# Mutating a minibinder against toluene tolerance protein

The target is toluene tolerance protein from Rhodospirillales.

Target sequence: MIRLTRRALLPSLTAAALVAFKPVRAQPDGDLGQPLTKLYAGLEAAMRAGSTTSFAERFKALAPAVDGAFDLPTVLKVSVGLRWDSMNPADQARLIEAFRRFTIATYVANFDKYDGERFQVLPGARDLGADRVVQTEIVSATGDRIRLDYVMRDDAGVWKAVDVLLDGSISRVAVQRSDFRKILARGDADALIDSLRRKIVDLSNGALKS

Starting binder: VLFVYLHFFGMKASDLPEYKISLKSFFKLARKFPVTREEYLKMSPEERKQLRAEIKKFVEEEYEKEKQ

The predicted pose of the binder on its target:
Amino acid sequence: MIRLTRRALLPSLTAAALVAFKPVRAQPDGDLGQPLTKLYAGLEAAMRAGSTTSFAERFKALAPAVDGAFDLPTVLKVSVGLRWDSMNPADQARLIEAFRRFTIATYVANFDKYDGERFQVLPGARDLGADRVVQTEIVSATGDRIRLDYVMRDDAGVWKAVDVLLDGSISRVAVQRSDFRKILARGDADALIDSLRRKIVDLSNGALKS
Amino acid sequence: VLFVYLHFFGMKASDLPEYKISLKSFFKLARKFPVTREEYLKMSPEERKQLRAEIKKFVEEEYEKEKQ
């Protein structure tokens, strides 16, 4: 599918027409993009807080933005694959919580300093079956760009990301599934939970104990 | 997020010391190795292997610098 970017501002060429044309009925992409705008605002805040705020404090501050942007139980389920249904509900719940903490800790560890980056949620989402793909960019102070596309899924009127595509094509879930499959081939839910918990400790330099 | 780029070049997250690749280091990686997906898919197996080895070395060096 060819990527097409359409600026949300095109129909807003006159101030009066823009205001009068506010398209409640036309269904703009605002509901799709708002979870990502909040995610990026949270990430920028964590970067600006940097080393003057502890890892645990930045984790706590960022958690709502990550929870609001991602359907983490669905991301995990798809990343685990066929082994998910064979896990008992208690192990599923433990794994969901470990994966959530791992996801947030990864963001805190990777977004730990602000160097003038800009976060842009682009207009003009595209269809992917029943899902919608929202395009974003992270732009460095020197103009370098990272393209991150979010596969957004509607659940009861709430849009959340179920995958992230690097450069529009490389699936985060596919990478996670490969890693998780190796661990689960040699163990069970406990093996994967323990692996995620060790990574959380490493990402936080021990500030998060489990 | 950043691990997806490494997977694209045939490197797995498990091949790296940690999931600690800062956004700054990721921008450096993309600038140092500006190979598009299309260009990579046209490479020979030997060229892909050499590129992956160079990327792995660069990532390991950047991680060690950040660990200091």
């Amino acid at each position: 599918m060819i990527r097409l970017t359409r600026r949300a501002l095109l129909p807003s060429l006159t101030a009066a027409a823009l205001v009068a044309f506010k398209p409640v009925r036309a269904q703009p992409d605002g509901d799709l993009g708002q979870p990502l705008t909040k995610l990026y605002a949270g990430l920028e805040a964590a970067m600006r807080a940097g080393s003057t705020t502890s890892f645990a404090e930045r984790f706590k501050a960022l958690a709502p933005a990550v929870d609001g942007a991602f359907d983490l139980p669905t991301v995990l389920k798809v990343s685990v694959g066929l082994r998910w249904d064979s896990m008992n509900p208690a192990d599923q719940a433990r794994l969901i919580e470990a994966f959530r903490r791992f996801t947030i800790a990864t963001y805190v560890a990777n977004f730990d300093k602000y160097d003038g980056e800009r976060f842009q949620v682009l207009p003009g989402a595209r269809d992917l079956g029943a899902d919608r793909v929202v395009q974003t960019e992270i732009v460095s102070a020197t103009g370098d760009r990272i393209r991150l596309d979010y596969v957004m899924r509607d659940d009861a009127g709430v849009w959340k990301a179920v995958d992230v595509l690097l450069d529009g094509s490389i699936s985060r879930v596919a990478v996670q599934r490969s890693d998780f499959r190796k661990i689960l081939a040699r163990g069970d839910a406990d093996a994967l939970i323990d692996s995620l918990r060790r990574k959380i400790v490493d990402l936080s330099n021990g500030a998060l104990k489990s | 997020v950043l691990f997806v780029y490494l997977h694209f070049f045939g490197m797995k997250a498990s091949d790296l010391p940690e999931y600690k690749i800062s956004l700054k280091s990721f921008f450096k990686l993309a600038r140092k190795f500006p190979v598009t997906r299309e260009e990579y898919l046209k490479m020979s197996p030997e060229e892909r292997k050499q590129l992956r080895a160079e990327i792995k070395k660069f990532v390991e060096e950047e991680y060690e610098k950040e660990k200091q």

All structures and outcomes here are computed predictions, not measurements.

Trial 1. What does Glu18→Ser do in a binder loop, where glutamate only grazes target Asp202? Result: The design ranks better and becomes the baseline. Ser18 has no steady target contact, but binder Lys24 no longer sits near target Lys113, which may ease repulsion.

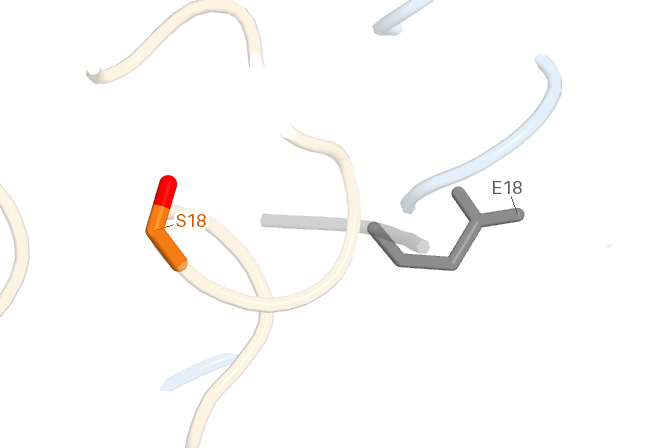
Glu18→Ser, old binder overlaid on the new pose, with the old side chain gray, the new orange, and no target residue (otherwise blue) near enough to draw. The close-ups each come from a single predicted structure, whose polar contacts are dashed; the description keeps to bonds found in a majority of the models.

Trial 2. What about Tyr5→Lys with Ser22→Tyr? Tyr5, in the binder's first helix, rests on target Leu166, while loop residue Ser22 brushes Asn110 and Asp112. Result: The pair ranks far worse. The binder cannot be placed reliably, so contacts offer no explanation.

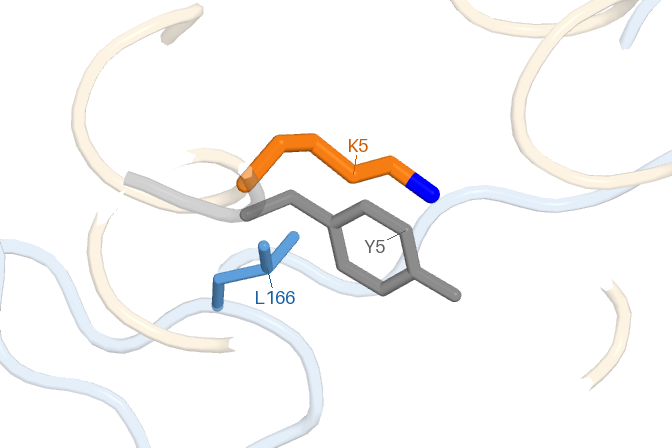
Tyr5→Lys beside target Leu166, with the variant overlaid on the earlier pose.

Trial 3. How does Val4→Met fare in the first helix, where valine meets target Ile170, Arg172 and Val175? Result: It ranks about the same, and the baseline stays. Methionine gives up Val175 and reaches target Val164 and Leu166, apparently an even exchange of hydrophobic contacts.

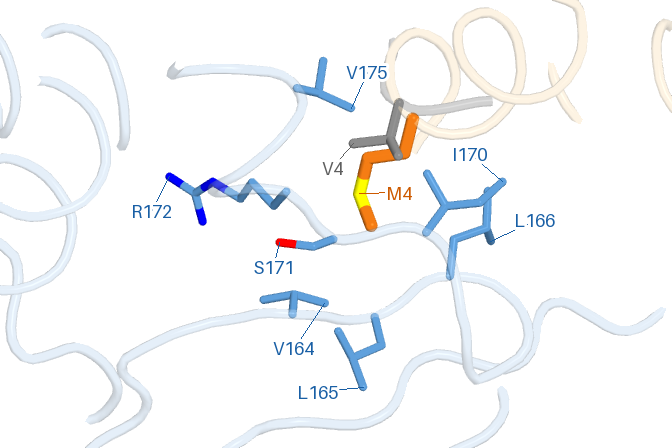
Val4→Met among target Val164, Leu166, Ile170, Arg172 and Val175.

Trial 4. What follows from Phe3→Trp and His7→Phe, at first-helix positions touching target Gln176 and Val175, respectively? Result: This variant ranks worse. Neither new ring holds a steady contact, the binder shifts, and its Val4 loses target Arg172. The larger rings may fit poorly against this target helix.

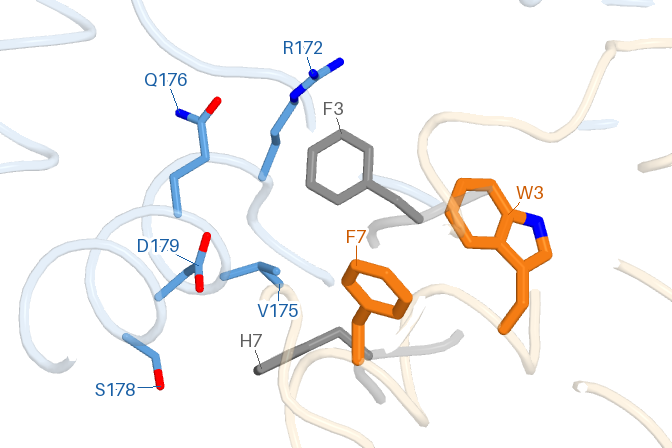
Phe3→Trp and His7→Phe near target Arg172, Val175 and Gln176.

Trial 5. What happens with Val1→Met and Ala30→Arg? Val1, at the binder's tip, skims target Leu148, and Ala30, in the second helix, has no steady partner. Result: The design ranks better, and both mutations join the baseline. Met1 nestles against target Phe111, Ile146 and Leu148, Arg30 forms a salt bridge with Asp167, and binder Ser18 gains a hydrogen bond to target Asp202. Either longer side chain could account for the gain.

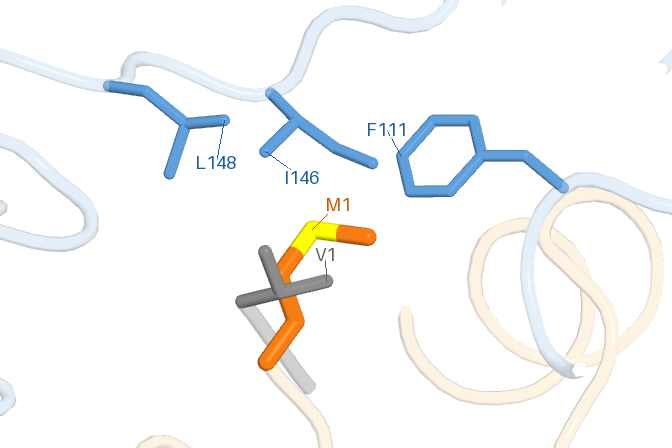
Val1→Met beside target Phe111, Ile146 and Leu148.

Trial 6. How does the second helix take Phe27→Val and Arg30→Gln? Phe27 lies across target Ile138, Ser140, Asp144, Arg145 and Ile146, while Arg30 pairs with Asp167. Result: The variant ranks far worse. Valine reaches only Asp144 and Ile146, and neutral glutamine cannot keep the salt bridge. Both losses probably matter.

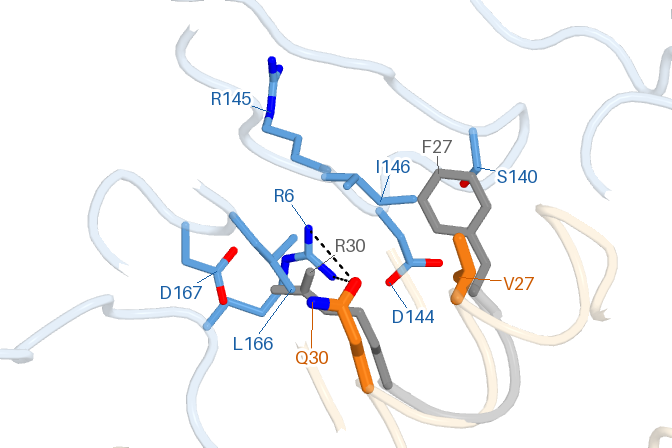
Phe27→Val and Arg30→Gln near target Asp144, Ile146 and Asp167.

Trial 7. What do the loop mutations Lys12→Tyr and Tyr19→Ala do? Lys12 grazes target Lys182, while Tyr19 leans on target Phe102 and Lys199 and hydrogen-bonds to Asp179. Result: Together they rank worse. Both new residues make only glancing contacts, so the loss of Tyr19's interactions is the likelier cause.

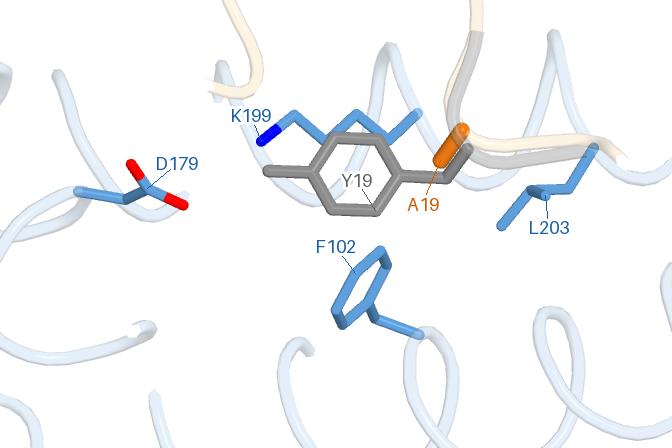
Tyr19→Ala near target Phe102, Asp179 and Lys199.

Trial 8. What if that tyrosine changes through Tyr19→Asp, alongside Arg31→Lys? In the second helix, Arg31 hydrogen-bonds to target Thr142 and forms a salt bridge with Asp144. Result: The ranking is about level, and the baseline stays. Asp19 touches target Phe102, pairs with Lys199 and bonds to Asn110 through its backbone, while Lys31 keeps the Asp144 bridge. The new charge pair may offset the missing ring.

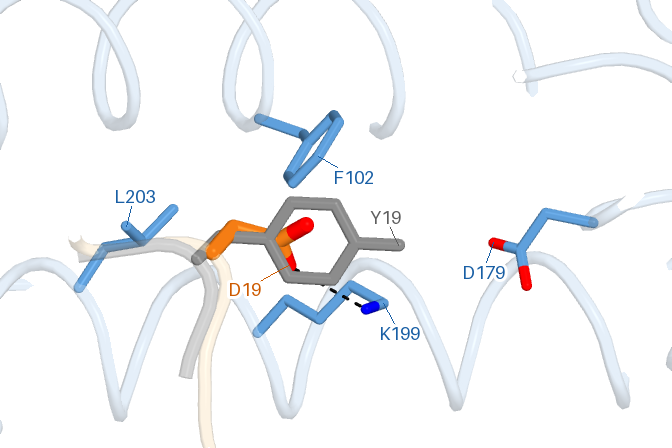
Tyr19→Asp near target Phe102, Asp179 and Lys199.

Trial 9. How do Met1→Gln and Arg30→Leu compare with the baseline, where Met1 meets target Phe111, Ile146 and Leu148, and Arg30 pairs with Asp167? Result: They rank worse. The binder shifts, Gln1 makes only faint contacts, and Leu30 rests on Ile146 without a salt bridge. Each replacement seems a poorer chemical match for the old partners.

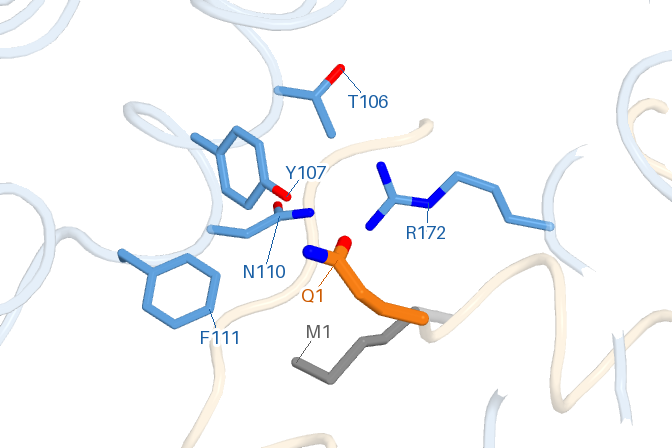
Met1→Gln near target Thr106, Phe111 and Arg172, with the old binder overlaid on the new pose.

Trial 10. What comes of His7→Tyr with Leu23→Tyr? His7 touches target Val175. Leu23, in the second helix, sits against target Phe111 and Glu117 and shares a backbone hydrogen bond with Asn110. Result: This design ranks far worse. No dependable placement emerges, so crowding by the larger tyrosines is only a guess.

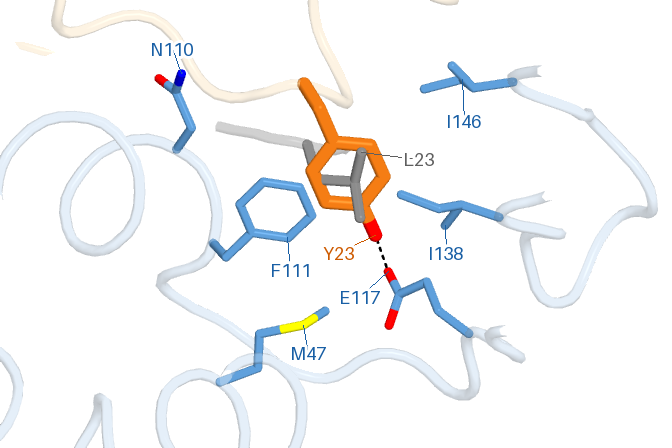
Leu23→Tyr among target Asn110, Phe111 and Glu117.

Trial 11. What about Phe3→Leu and Phe8→Gln, where the first-helix rings currently touch target Val175 and Ile170, respectively? Result: The pair ranks better and is carried into the baseline. Leu3 and Gln8 keep the same partners, while binder Met1 loses target Leu148. Rings appear unnecessary here, though the contacts do not explain the gain.

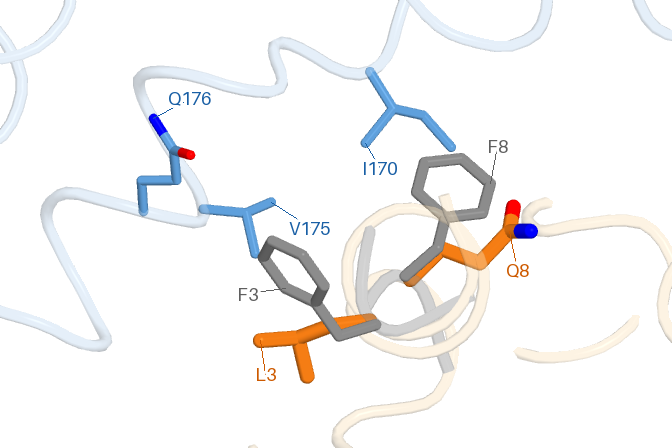
Phe3→Leu and Phe8→Gln near target Ile170, Val175 and Gln176.

Trial 12. What does Phe27→Lys do alone, replacing the ring that spans the target strands carrying Ile138 and Ile146? Result: It ranks far worse. Lysine forms a salt bridge with target Glu117 but keeps only Ser140 among the old partners. A charge pair apparently cannot replace the ring's broad coverage.

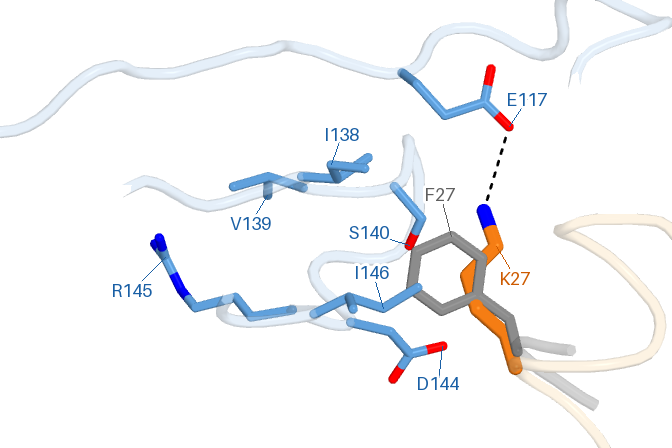
Phe27→Lys near target Glu117, Ile138, Ser140 and Ile146.

Trial 13. How do Gln8→Asp and Arg30→Tyr fare? Gln8 touches target Ile170, and Arg30 now lies along target Ile146 while pairing with Asp167. Result: The variant ranks far worse. Asp8 keeps Ile170 and adds a salt bridge to target Arg6, while Tyr30 hydrogen-bonds to Asp167. Binder Leu3, Tyr5 and Tyr19 all lose hydrophobic contacts, which may compound the loss of Arg30's charge.

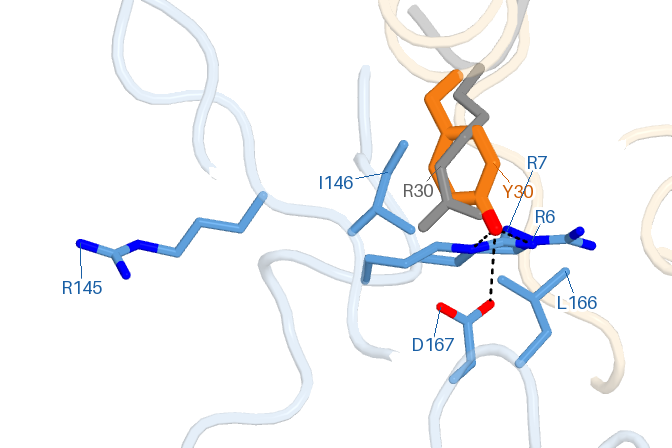
Arg30→Tyr near target Arg6, Ile146 and Asp167.

Trial 14. What happens with Met1→Phe and Tyr63→Asn? Met1 contacts target Phe111 and Ile146, and Tyr63, in the binder's fourth helix, hydrogen-bonds to target Asp202. Result: The combination ranks worse. Phe1 trades Ile146 for target Asn110, and Asn63, probably too short, finds no steady partner. Either change could be responsible.

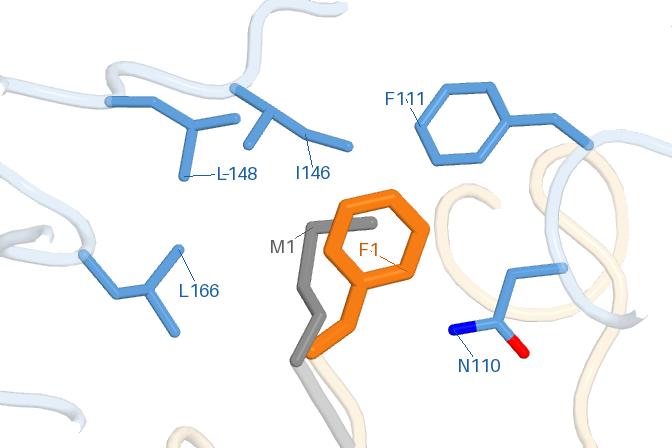
Met1→Phe beside target Asn110, Phe111 and Ile146.

Trial 15. What is the effect of Leu23→Phe, where leucine touches target Phe111 and Glu117 and bonds to the Asn110 backbone? Result: It ranks worse. The ring adds target Met47, Ile138 and Ile146, but the backbone bond disappears and binder Phe27 loses Ile138. The extra bulk seems to displace its neighbours.

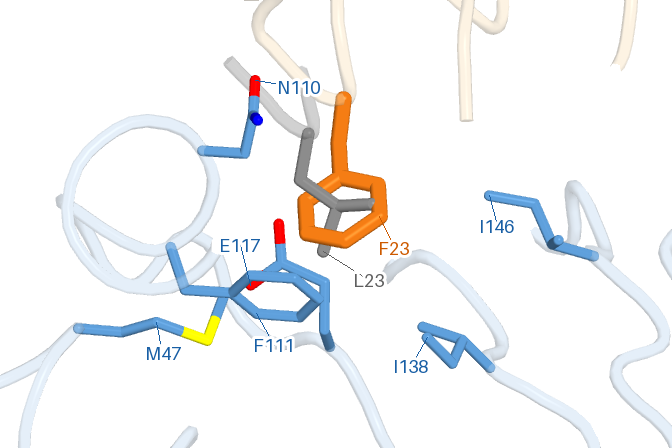
Leu23→Phe among target Met47, Asn110, Phe111 and Ile138.

Trial 16. How does the second helix respond to Lys24→Leu and Phe26→Ile? Lys24 is again near the like-charged target Lys113, and Phe26 rests on target Ile146. Result: The design ranks far worse. Leu24 touches Lys113 and Ile26 keeps Ile146, but binder Tyr19 and Tyr63 lose their hydrogen bonds to the target. Those distant losses may outweigh any relief from repulsion.

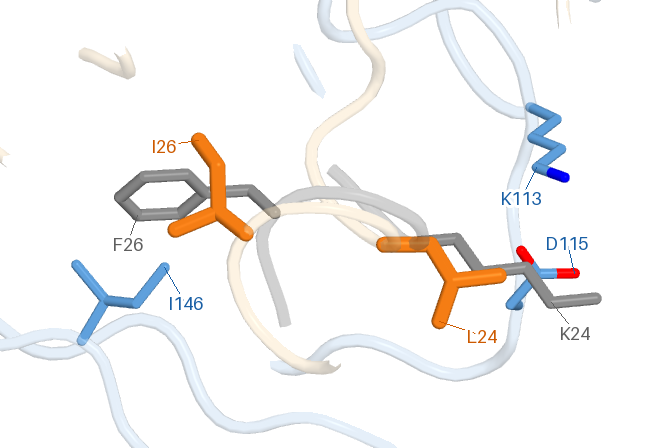
Lys24→Leu and Phe26→Ile near target Lys113, Asp115 and Ile146.

Trial 17. What does Gln8→Trp do where glutamine meets target Ile170? Result: This mutation ranks worse. Tryptophan keeps Ile170 and adds target Ser169, while binder Arg30 loses target Ile146. As trial 11 also suggests, a large ring may not suit this position.

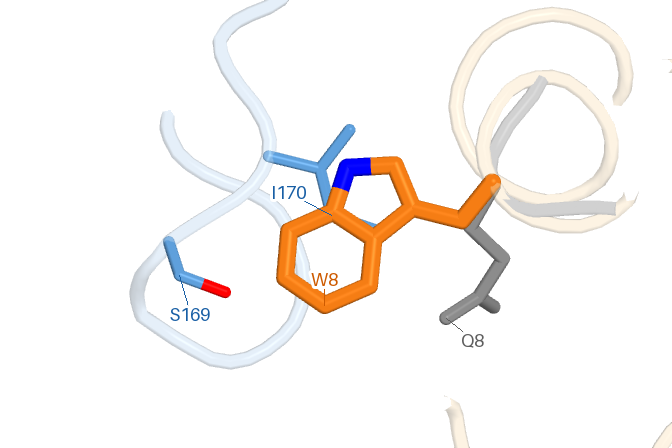
Gln8→Trp beside target Ser169 and Ile170.

Trial 18. What about Phe27→Leu and Tyr63→Lys, replacing the ring across the target strands and the hydrogen bond to target Asp202? Result: The pair ranks worse. Leu27 reaches only target Ile146, and Lys63 has no lasting contact. Reduced coverage at position 27 plausibly contributes, though the two mutations cannot be separated.

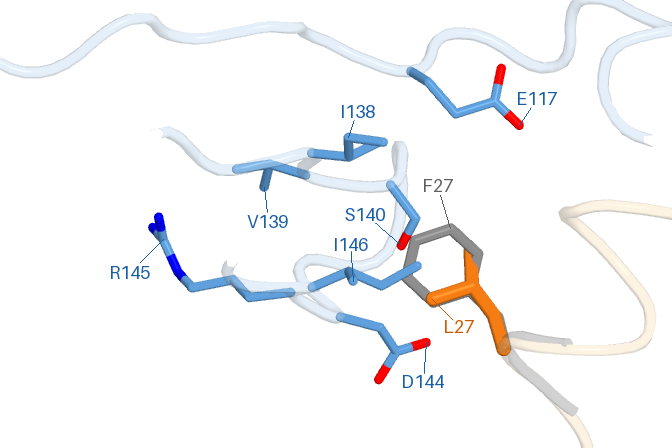
Phe27→Leu near target Ile138, Ser140, Asp144 and Ile146.

The best design is the baseline from trial 11, carrying Val1→Met, Phe3→Leu, Phe8→Gln, Glu18→Ser and Ala30→Arg. It ranks far better than the start, and its interface is predicted with confidence.

Final binder: MLLVYLHQFGMKASDLPSYKISLKSFFKLRRKFPVTREEYLKMSPEERKQLRAEIKKFVEEEYEKEKQ

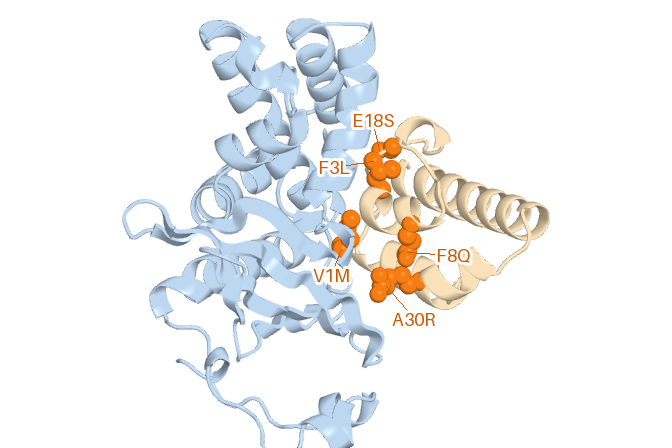
The final complex, with the target pale blue, the binder pale orange and side chains that differ from the start as orange spheres.

The predictions favor a binder whose second helix lays Phe27 across the target strands around Ile138 and Ile146, with Phe26 alongside. Leucine suits position 23, meeting target Phe111 while preserving the backbone bond to Asn110. Positive side chains at 30 and 31 complement target Asp167 and Asp144. Every variant replacing Arg30 ranks worse or far worse, although each carries another mutation.

Elsewhere on the binder, the favored pattern is a flexible, hydrophobic Met1 against target Phe111 and Ile146, and a first helix covering target Leu166, Ile170 and Val175, with moderately sized Leu3 and Gln8. Binder Ser18 and Tyr63 supply hydrogen bonds to target Asp202. Position 19 appears to need a side chain that engages target Phe102 and Lys199, as tyrosine and aspartate both do.

The predictions argue most directly against lysine at binder position 27, phenylalanine at 23 and tryptophan at 8. Paired mutations also caution against shrinking Phe27 or enlarging His7. On this target, a new contact seldom seems worth disturbing those around it.